Mutating a minibinder against an HxlR family regulator

The target was a DNA-binding HxlR family transcriptional regulator from Streptomyces.

Target sequence: MVHRRDDPNVCGVTAAISVIEGKWKTMLLWLLESGPQRPAALRRKAPGLTEKVLTVALREMEADGLVHREVHDVLPPKTVYSLTEFGRELAEALAPLSGWGHRRLEKMARAEAAAS

Starting binder sequence: MSERLERAVAEVIEIMDRLEEGELSLVEMARRAQEVVEGYVADTEAAGELDEGEVRSLRRFVAWQTFYYLVKAARQQ

Computed backbone of the complex, before any changes:
Amino acid sequence: MVHRRDDPNVCGVTAAISVIEGKWKTMLLWLLESGPQRPAALRRKAPGLTEKVLTVALREMEADGLVHREVHDVLPPKTVYSLTEFGRELAEALAPLSGWGHRRLEKMARAEAAAS
Amino acid sequence: MSERLERAVAEVIEIMDRLEEGELSLVEMARRAQEVVEGYVADTEAAGELDEGEVRSLRRFVAWQTFYYLVKAARQQ
Repeated sequence: MVHRRDDPNVCGVTAAISVIEGKWKTMLLWLLESGPQRPAALRRKAPGLTEKVLTVALREMEADGLVHREVHDVLPPKTVYSLTEFGRELAEALAPLSGWGHRRLEKMARAEAAAS
Repeated sequence: MSERLERAVAEVIEIMDRLEEGELSLVEMARRAQEVVEGYVADTEAAGELDEGEVRSLRRFVAWQTFYYLVKAARQQ
């Protein structure tokens, strides 16, 4: 089942998961935990991440309130992204949930081995 | 981010790419990602460069990526 971000009938858990949809958003969240970064720096730290994909992901994360985009008034304009307080709260919430997910994969591996 | 940590992250990204290309199952991806973490820890200990903050950061990265793919797979079922 695919949920849209603006669907008023989606539950809170599904709404939270929807904001990390897409290959790169959890990585970008992780990279930005160390502090504000320019797009070029994010790309260097994420091999395979193209400029177009990065731009779309960051704009979606901004729309979801996870990152803050600051444009410095210089020539040429300098853009820096950082986590909002809400983005940091999401990062903290992912840790225990990801631990549970890892244990689920361990259970799946044992069940597959037993069924062989 | 240290050079060793950057290499470990790149290895995890390659594992994720292989998962997406259908070369690995979720269980295989999780196992290989954990092996990257354990190799990173062993290598940094041997070099006398172990940084507990970087270990936690790498484990956190792997955990988040693994969770993303677990959720993605569940939604396709």

All structures and binding outcomes described here were predicted by a computer model of the interface, and none was measured.

The first mutant, E20W/L70Y, had reduced predicted binding compared with the starting design. Originally, E20 on the binder's first helix lay against target K23 and formed a salt bridge with it, while L70 on the third helix rested on target G101 and R104. The mutant could not be placed reliably on the target, so its contacts were unknown. Losing the charge pair or crowding the surface with aromatic rings could each have been responsible. The starting design remained the template, the best design so far and the basis for the next mutation.

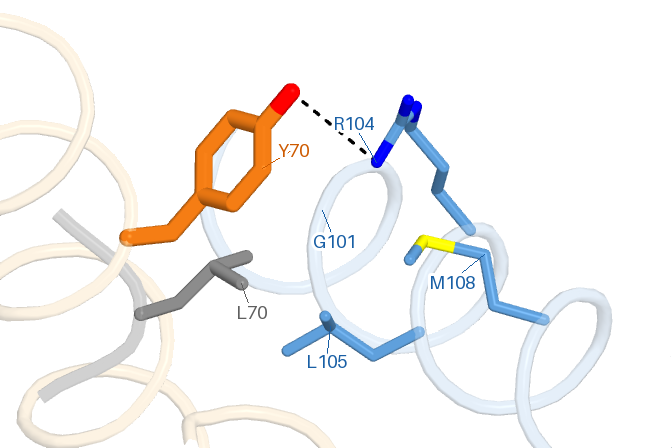
Binder mutation L70Y, with the old side chain in gray, the new one in orange, and target G101, R104, L105 and M108 in blue. These views use one predicted model apiece and draw its polar contacts as dashes; the text goes by what most predictions agree on, which may be fewer bonds.

With F67L, on the third helix, predicted binding improved. The phenylalanine had touched target L97 and S98, whereas the leucine kept only L97. Elsewhere, binder R75 settled against target E21, and binder Y68 lost its hydrogen bond to the backbone of target K23. These contacts did not readily explain the gain, although a smaller hydrophobic side chain may have fitted more easily against the target helix. F67L was carried into the template.

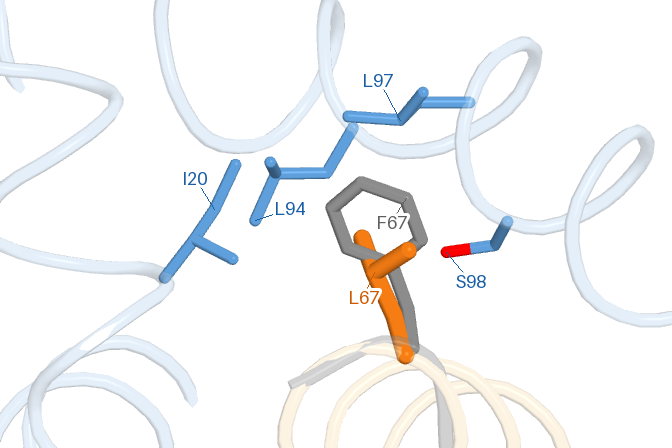
Binder mutation F67L beside target I20, L94, L97 and S98.

L70F made the modelled interaction much weaker. In the template, binder L70 sat against target G101, R104 and L105, but with phenylalanine there was no dependable bound arrangement. A glycine leaves a shallow hollow on a helix and lets a partner approach closely, and this one may have had room for leucine but not for a rigid ring. That reading also fitted the earlier mutant carrying tyrosine here. L70 was retained.

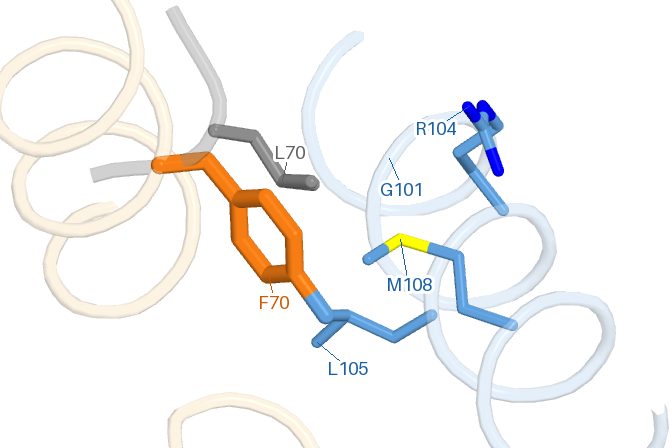
Binder mutation L70F with target G101, R104, L105 and M108.

W64L, also on the third helix, left predicted binding essentially unchanged. The tryptophan had spread across target L29, W30, E33, A91 and L94, of which leucine reached only W30 and L94. Meanwhile, binder A63 and L67 both came to rest on target S98, and binder L70 lost touch with target R104. The new contacts may have offset the lost ones, or the hydrophobic contact with target W30 and L94 may have been the part that mattered. With no gain, the template kept W64.

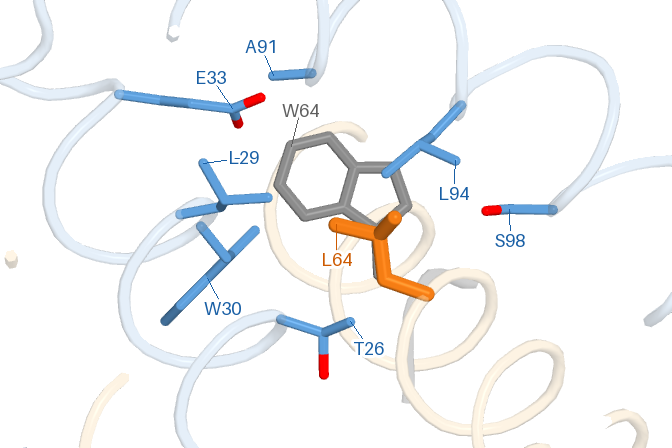
Binder mutation W64L among target L29, W30, E33, A91 and L94.

A63L was predicted to be harmful. The alanine, on the binder's third helix, only grazed target S98, and the leucine lay against both S98 and H102. More contact therefore did not mean a better interface. Serine and histidine are polar, and covering them with a side chain that cannot form hydrogen bonds may have cost more than the packing returned. The mutation was dropped.

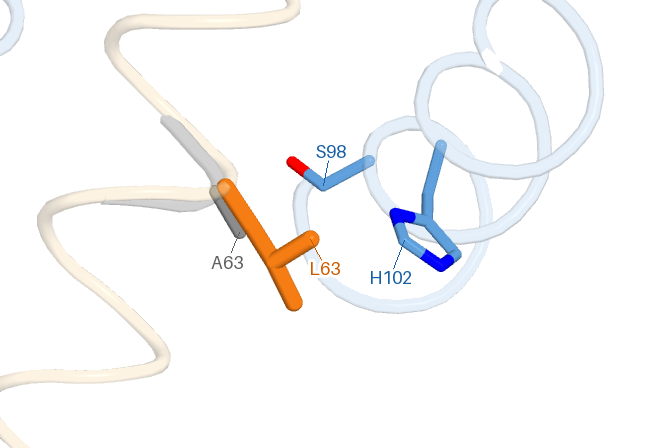
Binder mutation A63L facing target S98 and H102.

Predicted binding fell sharply with R75D. Near the end of the binder's third helix, R75 had leaned on target E21 and formed a salt bridge with it. The mutant's position on the target was too uncertain for contacts to be assigned. The likely cause was the charge reversal, which would both remove an attraction and bring two carboxylates together. The template kept its arginine.

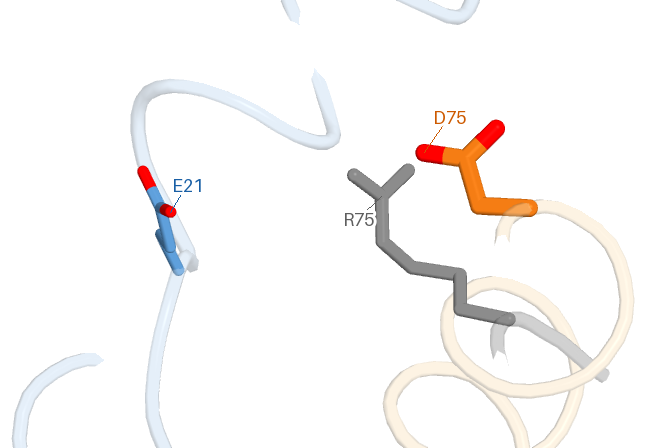
Binder mutation R75D near target E21.

The double mutant R31Q/T66K greatly improved predicted binding. On the binder's second helix, R31 had made no consistent contact, and Q31 only brushed target A109. On the third helix, K66 preserved the threonine's contact with target L105 and added a hydrogen bond to target H102. Binder L67 also gained contact with target S98, and binder Y68 recovered its hydrogen bond to the backbone of target K23, although binder R75 lay less closely against target E21. Lysine plausibly suited its site because its hydrocarbon stem could lie along a leucine while its amine reached a histidine. Neither mutation was tested alone, however, so the gain belonged to the pair, and both entered the template.

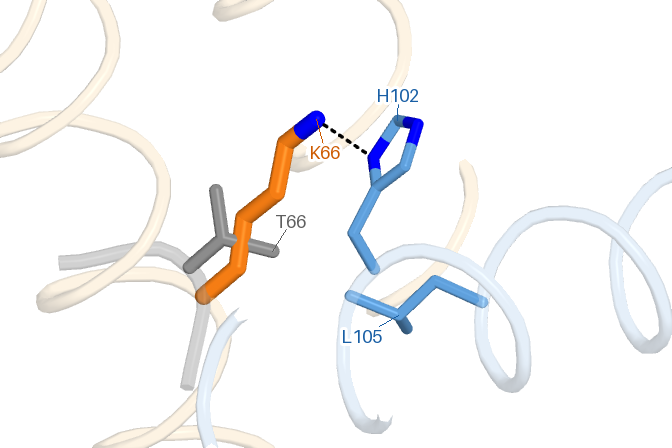
Binder mutation T66K alongside target H102 and L105.

I13S, on the first helix, weakened the modelled interaction. The isoleucine had nestled against target M27 and A46, while the serine scarcely reached M27. Binder L26 also lost its contact with target L105. Methionine and alanine offer a nonpolar surface, which a short, polar side chain was probably unable to cover. I13 stayed in place.

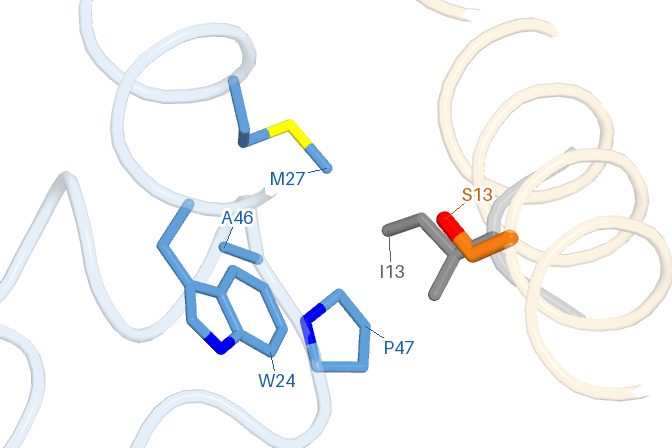
Binder mutation I13S with target W24, M27, A46 and P47.

Y68L reduced predicted binding. From the binder's third helix, the tyrosine had lain across target E21, G22 and K23, where a short loop leads into a helix, and had formed hydrogen bonds with the backbone of G22 and K23. Leucine made only glancing contact with target I20, G22, K23 and T26. A flat ring with a polar tip appeared to suit this exposed backbone better than a shorter aliphatic group, and the template was left as it was.

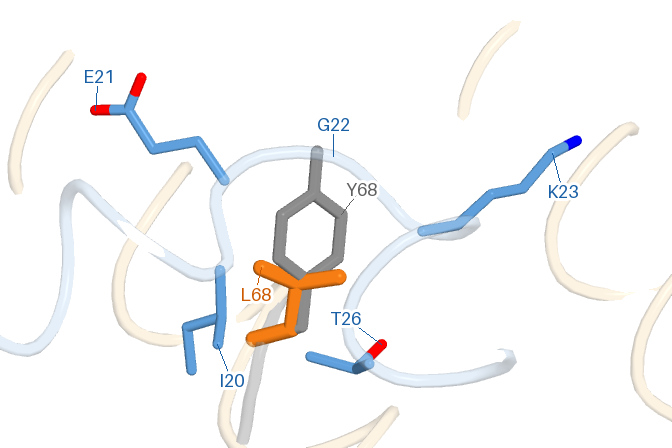
Binder mutation Y68L next to target I20, E21, G22, K23 and T26.

A63N was predicted to be helpful. Where alanine had hardly met target S98, asparagine fitted against S98 and H102. The neighbouring binder W64 gained contact with target T26 and gave up target E33. Leucine at position 63 had reached the same serine and histidine with the opposite result, albeit in an earlier template. The comparison suggested that this polar patch preferred a polar amide, although no hydrogen bond from N63 was seen. A63N joined the template.

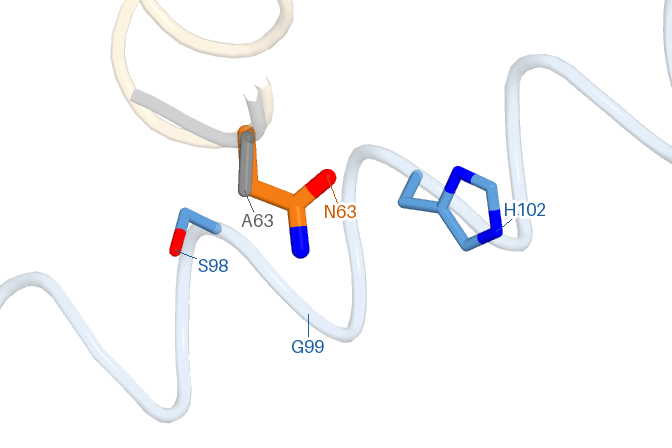
Binder mutation A63N facing target S98, G99 and H102.

The modelled interaction became weaker with Y68V. In this template, binder Y68 still covered target E21, G22 and K23, though without its backbone hydrogen bonds. Valine instead touched target I20, G22 and T26, and packing was lost between binder E20 and target K23 and between binder W64 and target T26. Since tyrosine was preferred even without those hydrogen bonds, its reach and broad ring probably accounted for part of its advantage over both aliphatic replacements. Y68 was kept.

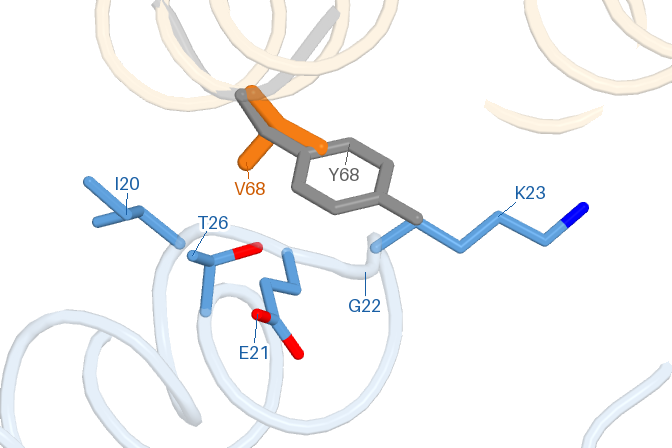
Binder mutation Y68V beside target I20, E21, G22, K23 and T26.

I13V lowered predicted binding. Binder I13 had been in contact with target W24, M27 and A46, but valine, just one carbon smaller, only skimmed M27 and P47. Binder M16 also came away from target K23, and binder W64 exchanged target T26 for E33. Taken with the serine mutant, this implied that hydrophobic character was not enough at position 13, and that the side chain also needed the length to reach the patch. The mutation was not adopted.

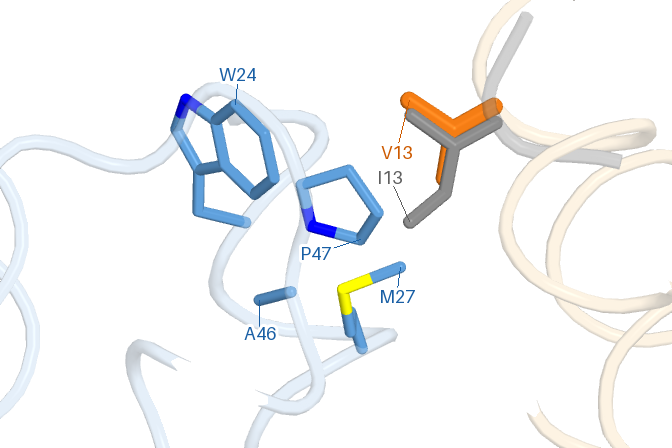
Binder mutation I13V among target W24, M27, A46 and P47.

For W64L/Q65L, predicted binding was reduced. Binder L64 kept target W30 and L94 and added S98, but lacked the tryptophan's contacts with T26, L29 and A91. Binder Q65 had formed a hydrogen bond with target T26, whereas L65 rested on target M27. On the first helix, binder D17 lost its salt bridge to target K23, and binder E20 no longer lay against that lysine. Because W64L had been harmless in an earlier template, suspicion fell on Q65L, though this mutant could not separate the two. Neither was carried forward.

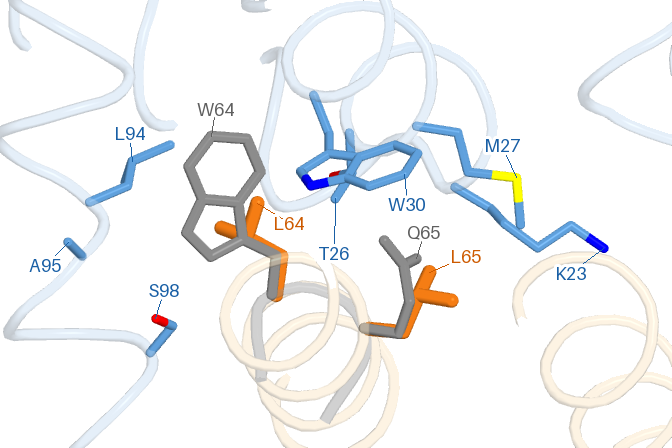
Binder mutations W64L/Q65L with target K23, T26, M27, W30, L94 and S98.

M16D/Q65L was predicted to be very harmful. On the binder's first helix, D16 maintained the methionine's contact with target K23 and added a salt bridge to it. Binder L65 also lay against K23, in place of the glutamine's hydrogen bond to target T26, and binder I13 picked up target P47. However, the lysine lost its salt bridge with binder D17 and its packing with binder E20, so the new charge pair merely replaced an old one. Adding an acid beside binder D17 and E20 may also have crowded like charges, but the blame could not be divided between the mutations. The template did not change.

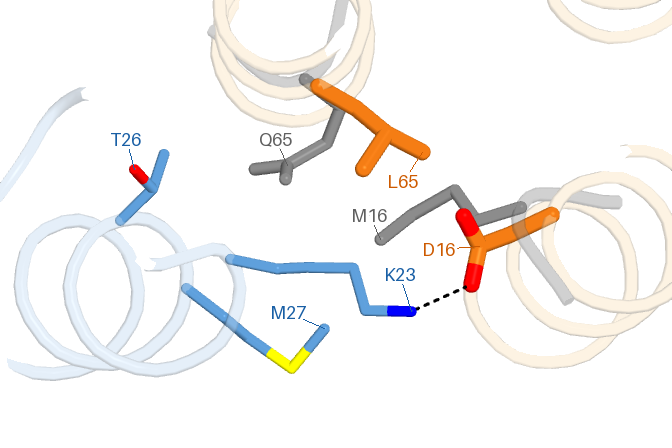
Binder mutations M16D/Q65L around target K23, T26 and M27.

W64L, tried alone in the current template, made no appreciable difference to predicted binding. The tryptophan had touched target T26, L29, W30, A91 and L94, and the leucine held on to L94 only. No compensating contacts appeared this time, which made compensation a less convincing account of the earlier result. Much of the tryptophan's broad footprint seemed dispensable, at least while a hydrophobic side chain still met target L94. W64 remained, since leucine offered no advantage.

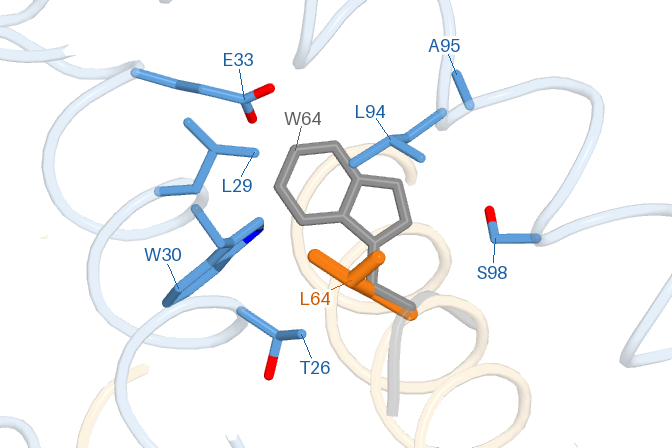
Binder mutation W64L near target T26, L29, W30, E33 and L94.

R32E, on the second helix, was predicted to be harmless, with binding about level with the template. Neither the arginine nor the glutamate made any lasting contact with the target. Unlike the charge reversal at binder position 75, this one had no partner across the interface to lose, which presumably explained the tolerance. It was not taken up.

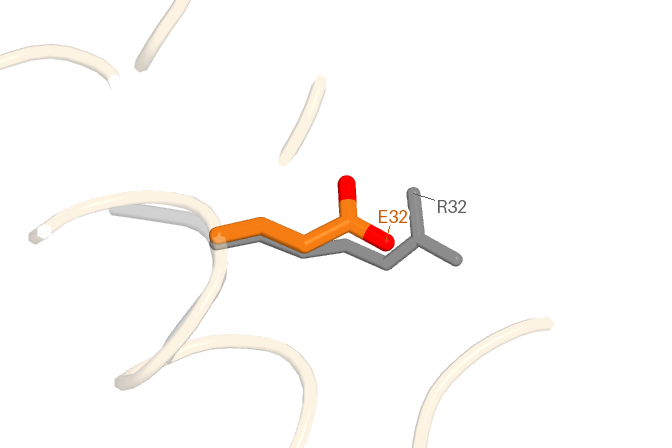
Binder mutation R32E, with no target residue close enough to be drawn.

Q65L on its own made the modelled interaction weaker. The binder again traded a hydrogen bond to target T26 for nonpolar contact with target M27. Binder W64 gained target E33 and binder V71 gained target I17, but binder L26 parted from target L105. As in both double mutants containing Q65L, target K23 lost its salt bridge with binder D17 and its packing with binder E20. This recurring pattern suggested that the glutamine's hydrogen bond helped to align the neighbouring polar contacts, and that Q65L was enough to account for the decline of W64L/Q65L. Q65 was retained.

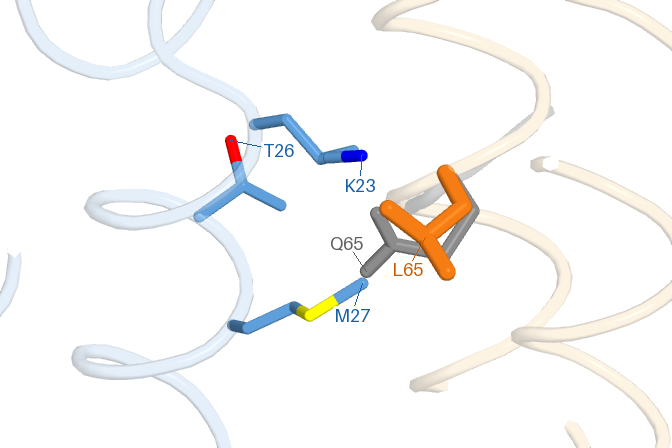
Binder mutation Q65L beside target K23, T26 and M27.

The best design overall was R31Q/A63N/T66K/F67L. Its predicted binding was greatly improved over that of the starting design, and its interface was modelled with confidence.

Final binder sequence: MSERLERAVAEVIEIMDRLEEGELSLVEMAQRAQEVVEGYVADTEAAGELDEGEVRSLRRFVNWQKLYYLVKAARQQ

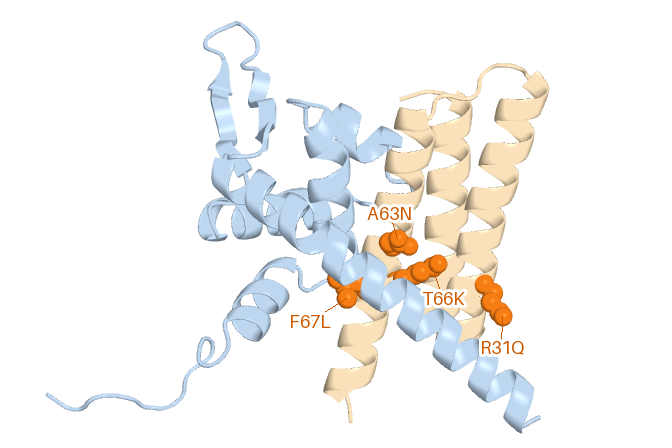
The whole final complex, with the target in pale blue, the binder in pale orange and the side chains of R31Q/A63N/T66K/F67L as orange spheres.

Taken together, the predictions favored a binder whose third helix carried most of the interface, supported by the first, with hydrophobic side chains closely matched in size to their sites. Binder position 13 did best with isoleucine against target W24, M27 and A46. Leucine was preferred to phenylalanine both at position 67, against target L97, and at position 70, over target G101. Position 68 favored tyrosine across target E21, G22 and K23, while position 64 accepted either tryptophan or leucine. Binder V9, S57, R60 and F61 gathered around target W30, but were never varied, so their preferences remained unknown.

At the polar sites, the predictions favored asparagine at binder position 63 against target S98 and H102, glutamine at 65 for target T26, and arginine at 75 for target E21, with binder D17 and E20 left paired with target K23. Lysine at 66, reaching target H102 and L105, was favored in combination with glutamine at 31. The binder changes they argued against were an aromatic ring at 70, a negative charge at 75, a shorter side chain at 13 or 68, and leucine at 63 or 65, where added nonpolar contact came with weaker predicted binding.